# Mutating a minibinder against a Nocardioides PTS EIIA type-2 domain-containing protein

The target was a PTS EIIA type-2 domain-containing protein from Nocardioides.

Target sequence: MNTSSPVSTPDIASLDQDLGADGAAVIRSLAGLLHDAGRISDVDVFVDAALAREALGSTVLPGGLAMPHARSHAVSTSSVAVARLAEPVTFSSGSEPVRLVLLIAAPGDDSAGYLALLQKIATACVKFGFVSDLSDARTPEALAELVNQAVGSR

Starting minibinder: DEYFEKQFEHFFKIVDKYDEEELRKLFPSEEDFEEFKKLVKKARSNPGKRGFYRAEDLAAMYALFFASQ

Predicted complex (target, then binder):
């Protein structure tokens, strides 16, 4: 159909890996995947933006899902890094343990696209079927496919 | 379903921590704030109608609230 890049790929999907002991460590691990895949140019700049956003109000949802996000000039292409963690992680004090993470990255000059992407991901995250499908995925490819389907990308 | 209702309740526990003046300051435009208030009023008017709360409405409220920077 189009030549546009999908928001997620197997290279930015992590299945049943240990990505760290708290939200900041998990976000940094996933930002590392984004960087290695050419989706962001600077891990520290993007992580600082995502952590600053999380500090304004937790993105942890009931049922063990978090959707940390940031718009940053370090982002070259709208992306969603998706992870199922090996063990539940308490993202921050007082939060429910998290096993599923969707790290949303958008270019700094694309406010409309950022809002649209957030809305599509949030729509999926409030549906049990999406969370159940992520929990049943057997490969990083399946995780990425579920995300791409949710946002209407190939 | 119980999962969706938990998401709905979670969102409103967050929103209910703010008064209107605090909420207004979170939104960069009056248009975004008025749309957010319209969605909130719609959601509160019929709390017992499960078919009334569509995932898209809750997601729109989340997106406007999360992107209010």
């Amino acid at each position: 159909m189009n030549t546009s890049s999908p928001v997620s790929t197997p290279d930015i999907a992590s299945l049943d890996q240990d990505l760290g002991a708290d939200g900041a460590a998990v976000i940094r691990s996933l930002a590392g995947l984004l960087h290695d895949a050419g989706r962001i140019s600077d891990v520290d700049v993007f992580v600082d933006a995502a952590l600053a956003r999380e500090a304004l109000g937790s993105t942890v949802l009931p049922g063990g899902l978090a959707m940390p996000h940031a718009r940053s000039h370090a982002v070259s292409t709208s992306s969603v890094a998706v992870a199922r963690l090996a063990e539940p992680v308490t993202f921050s004090s007082g939060s429910e343990p998290v096993r599923l993470v969707l790290l949303i990255a958008a270019p700094g000059d694309d406010s409309a696209g950022y809002l649209a992407l957030l809305q599509k991901i949030a729509t999926a995250c409030v549906k049990f079927g999406f969370v159940s499908d992520l929990s049943d995925a057997r490969t990083p490819e399946a995780l990425a496919e579920l995300v791409n389907q949710a946002v209407g990308s190939r | 379903d119980e999962y969706f209702e938990k998401q709905f309740e979670h969102f409103f526990k967050i929103v209910d921590k703010y008064d209107e003046e605090e909420l207004r300051k979170l939104f960069p435009s009056e248009e975004d704030f008025e749309e957010f208030k319209k969605l909130v009023k719609k959601a509160r008017s019929n709390p017992g109608k499960r078919g009334f709360y569509r995932a898209e409405d809750l997601a729109a409220m989340y997106a406007l609230f999360f992107a209010s920077q």

All structures and effects on binding described here were computed, not measured.

## Round 1: p.Tyr3Leu/p.Phe4Leu

In the binder's first helix, Tyr3 hydrogen-bonded to the backbone of target Cys125 and lay against Val126, Lys127, Phe128 and Val131, while Phe4 touched Val126. Replacing both with leucine was predicted to impair binding severely. No reliable pose emerged, and the loss could not be assigned to either ring.

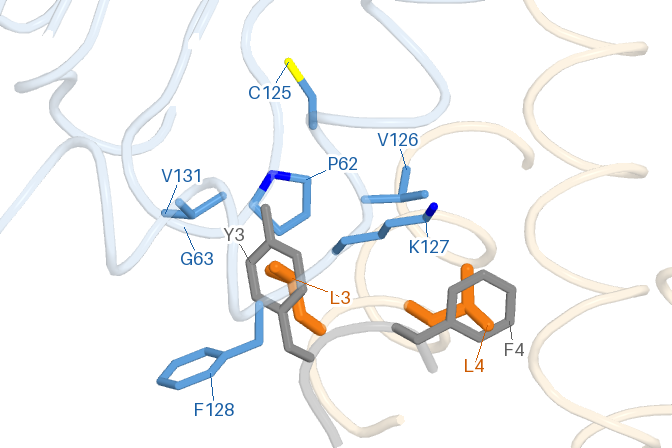
p.Tyr3Leu/p.Phe4Leu near target Cys125 to Phe128, with old side chains gray, new ones orange and target residues blue. Only one of the repeated predictions is pictured each time, with dashes for its possible hydrogen bonds; the discussion ignores those that don't recur across predictions.

## Round 2: p.Lys6Arg

Binder Lys6, also in helix 1, rested on Pro62 in a target loop. Arginine left predicted binding essentially unchanged, so the starting design remained the template. It kept the proline contact and added a salt bridge to target Glu96, perhaps worth little because water competes for exposed charges.

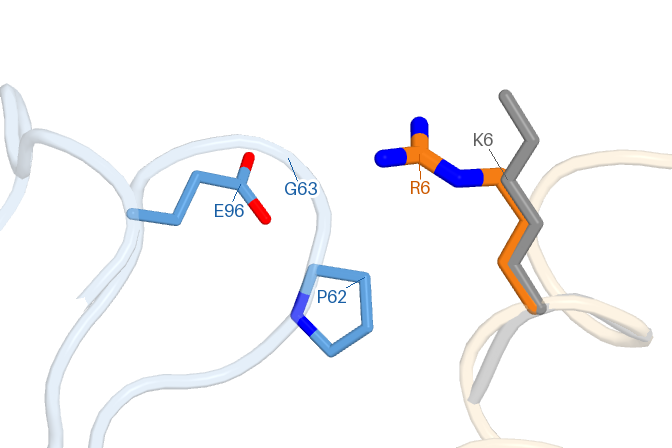
p.Lys6Arg with target Pro62, Gly63 and Glu96.

## Round 3: p.Gln7Asn

Binder Gln7 hydrogen-bonded to the backbone of target Pro62 and touched that residue and Val126. Shortening it to asparagine was predicted to impair binding. Asn7 kept both packing contacts but lost the hydrogen bond, probably for lack of reach. Binder Tyr3 bonded to that backbone instead, and Phe4 left Val126.

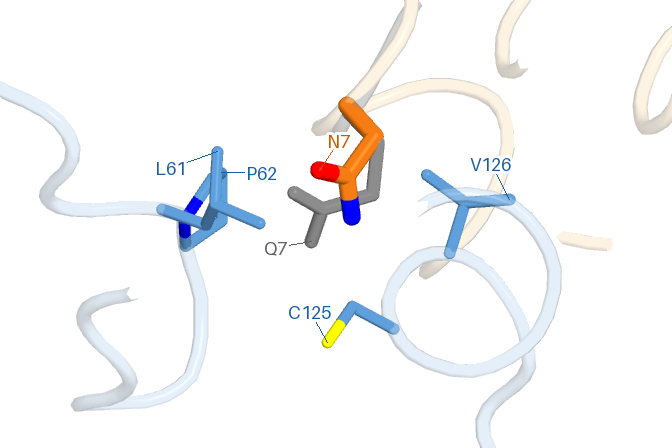
p.Gln7Asn with target Leu61, Pro62, Cys125 and Val126.

## Round 4: p.Ala55Leu/p.Phe66Leu

In binder helix 4, Ala55 touched target Lys127, while Phe66 lay against Met67 and His69 and made a backbone hydrogen bond to Arg53. The two leucines together were predicted to impair binding. Leu66 kept the same partners and Leu55 added Val126, which binder Phe4 no longer touched. Either crowding at 55 or the missing ring at 66 could have been responsible.

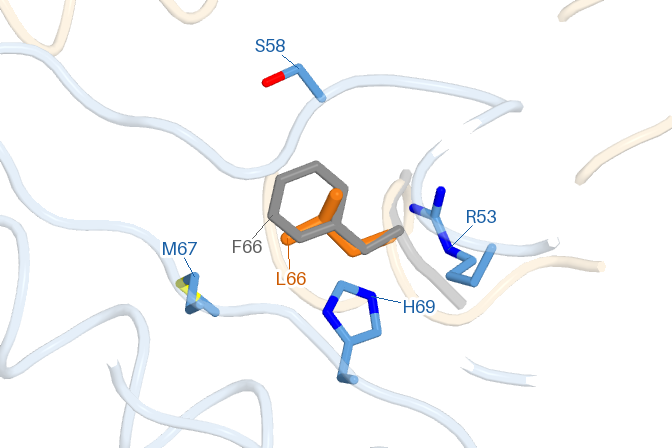
p.Phe66Leu with target Arg53, Ser58, Met67 and His69.

## Round 5: p.Ala59Ile/p.Tyr62Phe

Further along helix 4 from Ala55, binder Ala59 faced target Ala122 and Thr123, and binder Tyr62 met Leu61 and Val126. Predicted binding was impaired by the paired mutation. Ile59 contacted Gln119, Thr123 and Val126, and Phe62 added Ala122. Binder Phe66 gained a backbone hydrogen bond to His69, but Ala55 lost Lys127. The bulky isoleucine may have shifted the helix, though neither mutation was tested alone.

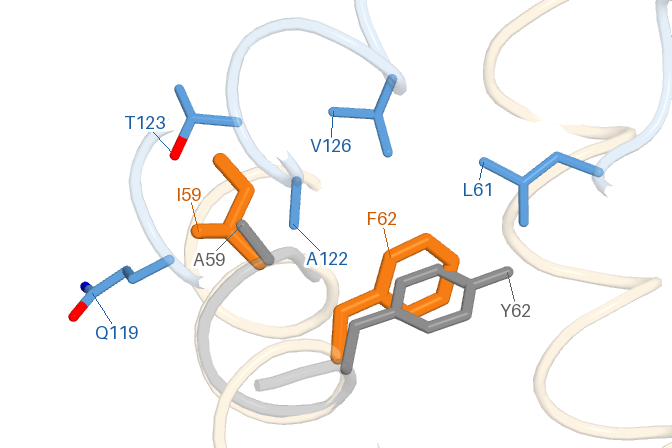
p.Ala59Ile/p.Tyr62Phe with target Leu61, Gln119, Ala122, Thr123 and Val126.

## Round 6: p.Ala63Met

Binder Ala63 sat against Leu118 and Gln119 on a target helix. Methionine here was predicted to impair binding. It retained only Gln119, suggesting that the long side chain could not fit where the methyl group had met Leu118.

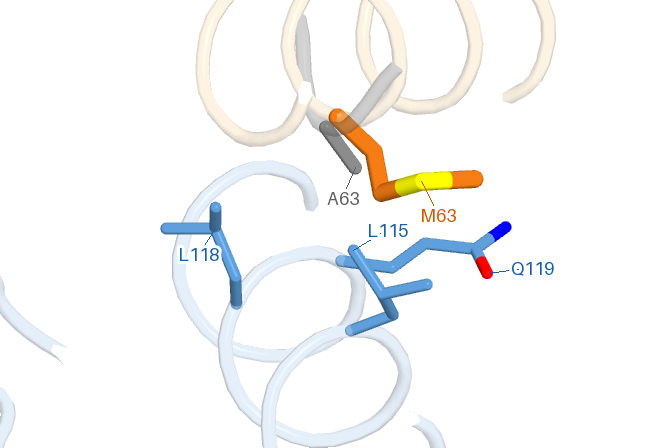
p.Ala63Met with target Leu115, Leu118 and Gln119.

## Round 7: p.Leu64Met

Next along helix 4, binder Leu64 only grazed target Leu115. The swap to methionine made no appreciable difference to predicted binding. Contact stayed marginal, as might be expected at the rim of an interface.

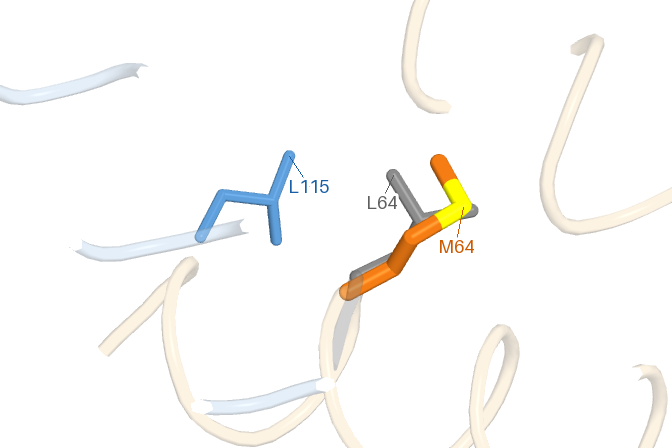
p.Leu64Met beside target Leu115.

## Round 8: p.Leu64Tyr

The same leucine, with its glancing contact to target Leu115, became tyrosine. Predicted binding again held steady, and the template kept leucine. The ring did settle against Leu115, but this peripheral contact apparently added little.

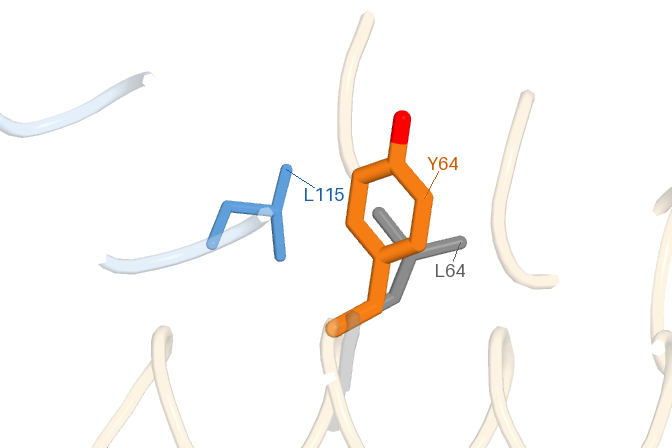
p.Leu64Tyr beside target Leu115.

## Round 9: p.Lys6Arg/p.Ser68Ala

Binder Lys6 lay on target Pro62, whereas Ser68, at the end of helix 4, had no consistent target partner. This pair was predicted to improve binding and became the new template. Arg6 touched Pro62 without the Glu96 salt bridge, and Ala68 stayed free of the target, so contacts did not explain the gain. Since arginine alone had been neutral, alanine's preference for helices may have helped, by itself or in combination.

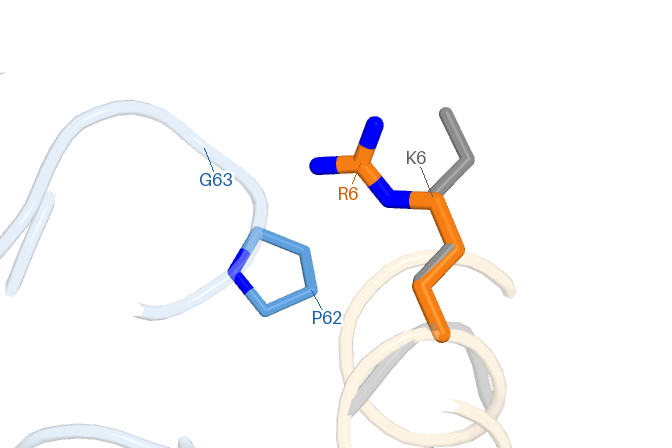
p.Lys6Arg with target Pro62 and Gly63.

## Round 10: p.Tyr3Leu

Binder Tyr3, which bonded to the target's Cys125 backbone and touched Val126, Lys127, Phe128 and Val131, was now mutated alone. Leucine was predicted to impair binding drastically, and no dependable pose was found. Hydrophobicity alone seemed insufficient: leucine offers neither a broad ring nor a hydroxyl group.

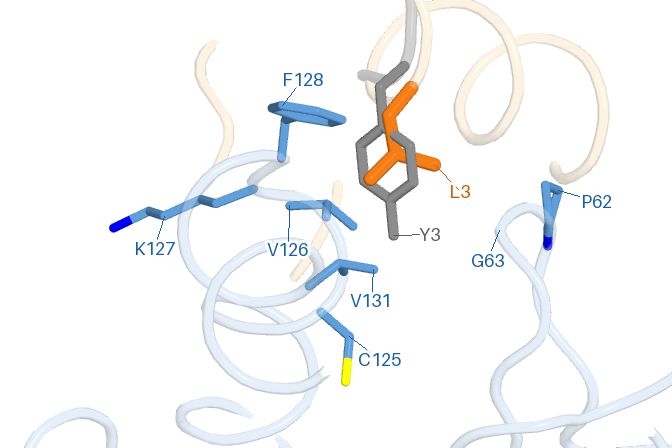
p.Tyr3Leu with target Pro62, Cys125 to Phe128 and Val131.

## Round 11: p.Tyr18Ala

Tyr18, in a binder loop, merely brushed target Leu56. Trimming it to alanine was predicted to impair binding severely, leaving the pose uncertain. So faint a contact could not account for this, and the ring may instead have supported the binder's own fold.

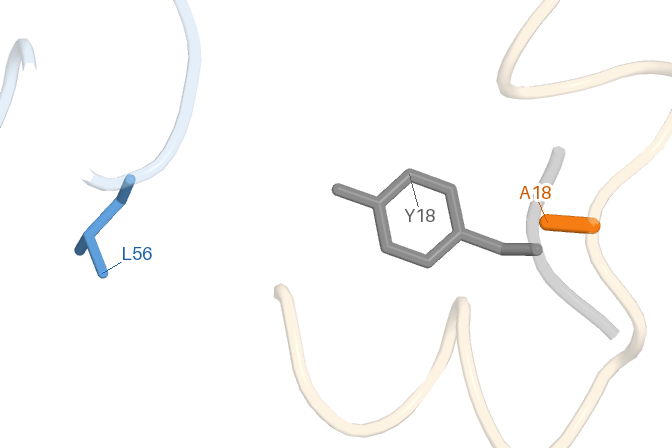
p.Tyr18Ala near target Leu56, with the variant laid onto the earlier design's pose.

## Round 12: p.His10Leu

From helix 1, binder His10 hydrogen-bonded to the backbone of target Val60 and leaned on Pro62. With leucine, predicted binding was greatly impaired and the binder could not be placed reliably. This loop's exposed backbone probably suited a polar ring better than a hydrocarbon side chain.

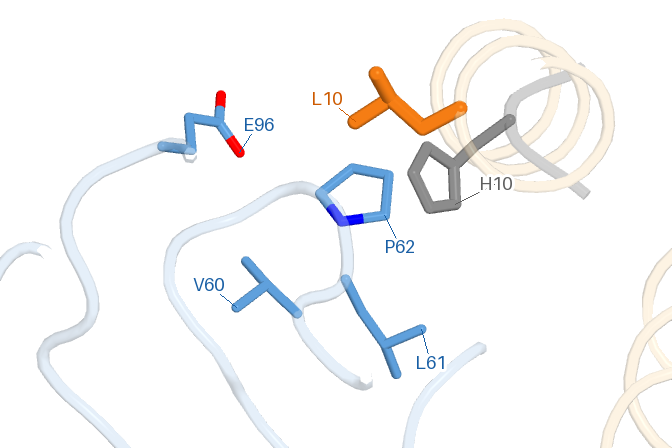
p.His10Leu with target Val60, Leu61, Pro62 and Glu96.

## Round 13: p.Ala59Gly

Glycine removed the methyl group with which binder Ala59 met target Ala122 and Thr123. The mutation was predicted to improve binding and joined the template. Gly59 only skimmed Gln119, Ala122 and Thr123, but binder Ala60 now reached Gln119. Although glycine usually destabilizes helices, it may have let these two approach more closely, consistent with the setback when Ile59 was present.

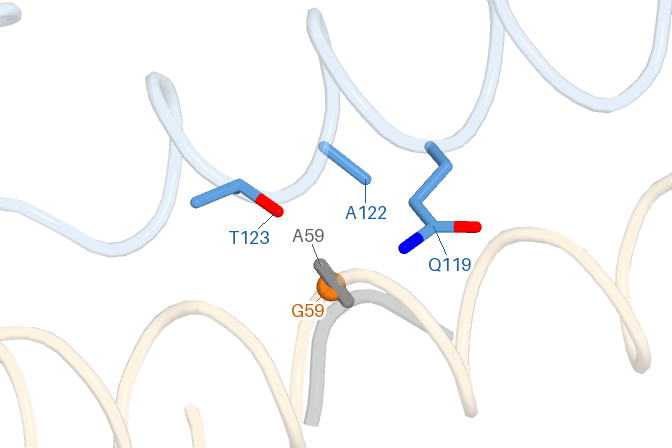
p.Ala59Gly with target Gln119, Ala122 and Thr123.

## Round 14: p.Tyr3Lys

Lysine replaced binder Tyr3, the residue spanning target Cys125 to Phe128 and Val131. It was predicted to impair binding sharply. Only the Phe128 contact survived, and the hydrogen bond disappeared. A flexible, charged chain was presumably a poor match for this largely nonpolar patch.

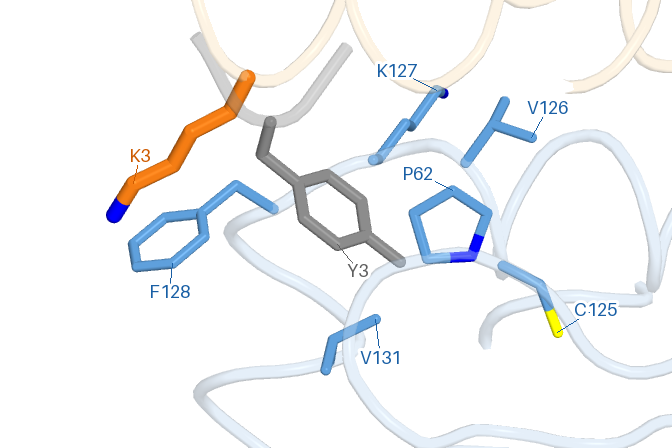
p.Tyr3Lys with target Pro62, Cys125 to Phe128 and Val131.

## Round 15: p.Tyr62Ile

Binder Tyr62 packed against target Leu61 and Val126. Isoleucine was predicted to improve binding and was carried into the template. It exchanged both partners for Ala122. A compact hydrophobic group may have fitted between the helices better than a ring, although the contacts alone did not establish why.

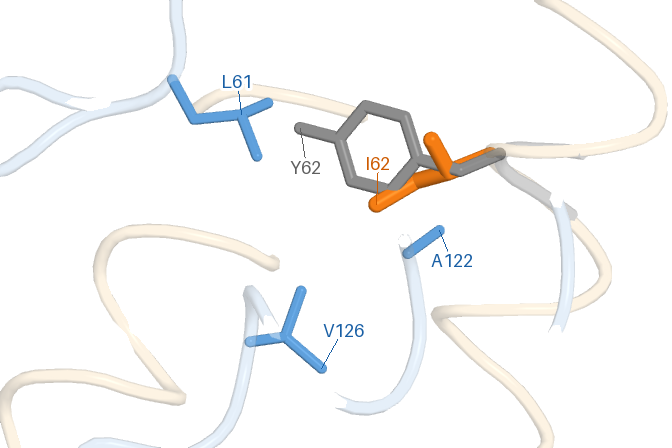
p.Tyr62Ile with target Leu61, Ala122 and Val126.

## Round 16: p.Ala55Pro

Binder Ala55 touched target Lys127 from the early part of helix 4. Proline had a neutral effect on predicted binding and was not retained. The Lys127 contact persisted, and proline is often tolerated near the start of a helix.

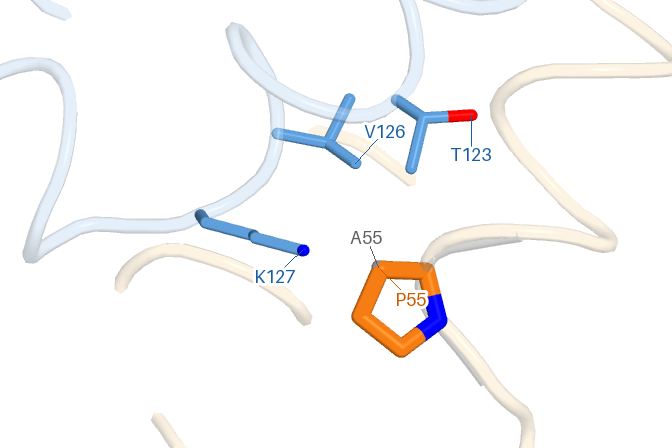
p.Ala55Pro with target Thr123, Val126 and Lys127.

## Round 17: p.Asp19Ser/p.Ala55Pro

The same mutation of binder Ala55, beside target Lys127, was paired with serine at Asp19, a binder loop residue with no lasting target contact. Predicted binding stayed level, so the template was unchanged. Pro55 still met Lys127 and Ser19 found no partner, suggesting that this loop charge mattered little.

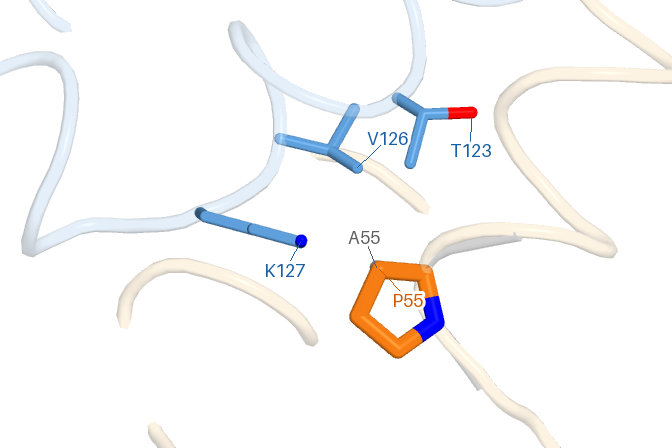
p.Ala55Pro from the double mutant, with target Thr123, Val126 and Lys127.

## Round 18: p.Gln7Pro

Proline replaced binder Gln7, which hydrogen-bonded to the target's Pro62 backbone and also touched Val126. This was predicted to impair binding heavily. Pro7 scarcely reached Pro62, and binder Tyr3 lost its Cys125 hydrogen bond and its contacts with Val126 and Val131. Besides removing the amide, proline probably distorted helix 1.

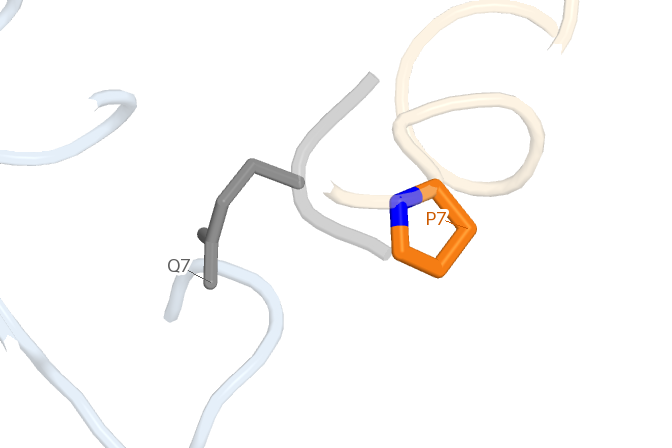
p.Gln7Pro, with the old binder laid onto the new pose and no target residue close enough to draw.

## The final design

The best design, from round 15, carried p.Lys6Arg/p.Ala59Gly/p.Tyr62Ile/p.Ser68Ala. It was predicted to bind far better than the starting design, with a confidently modelled interface.

Final sequence: DEYFERQFEHFFKIVDKYDEEELRKLFPSEEDFEEFKKLVKKARSNPGKRGFYRAEDLGAMIALFFAAQ

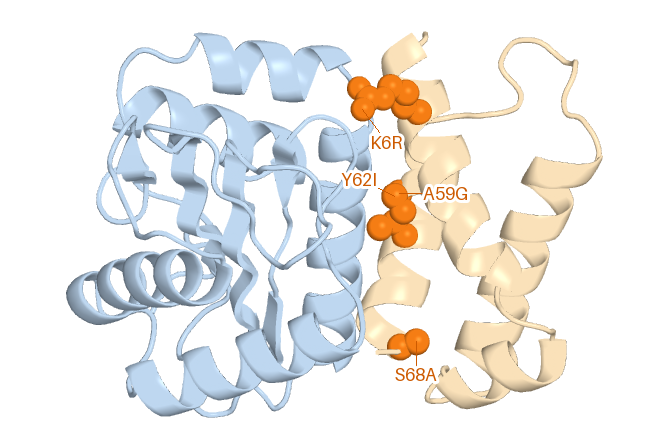
The final complex, with the target pale blue, the binder pale orange and side chains that differ from the start as orange spheres.

## What the predictions favored

On binder helix 1, the predictions favored tyrosine at 3 to cover the target's Val126 to Val131 patch and bond to the Cys125 backbone. They also favored glutamine at 7, long enough to bond to the Pro62 backbone, and histidine at 10, although the final model showed only its packing on Pro62.

On helix 4, they favored modest side chains against the target helix from Leu118 to Thr123: glycine at 59, isoleucine at 62 and alanine at 63. Binder Phe66 remained against target Thr59, Met67 and His69, but was never tested alone. Arg6 and Ala68 helped as a pair, while position 64 tolerated methionine or tyrosine, and position 55 proline.

The changes to avoid were leucine or lysine at 3, asparagine or proline at 7, leucine at 10, methionine at 63, and trimming the nearly contact-free Tyr18. Extra contacts alone did not reliably improve predicted binding.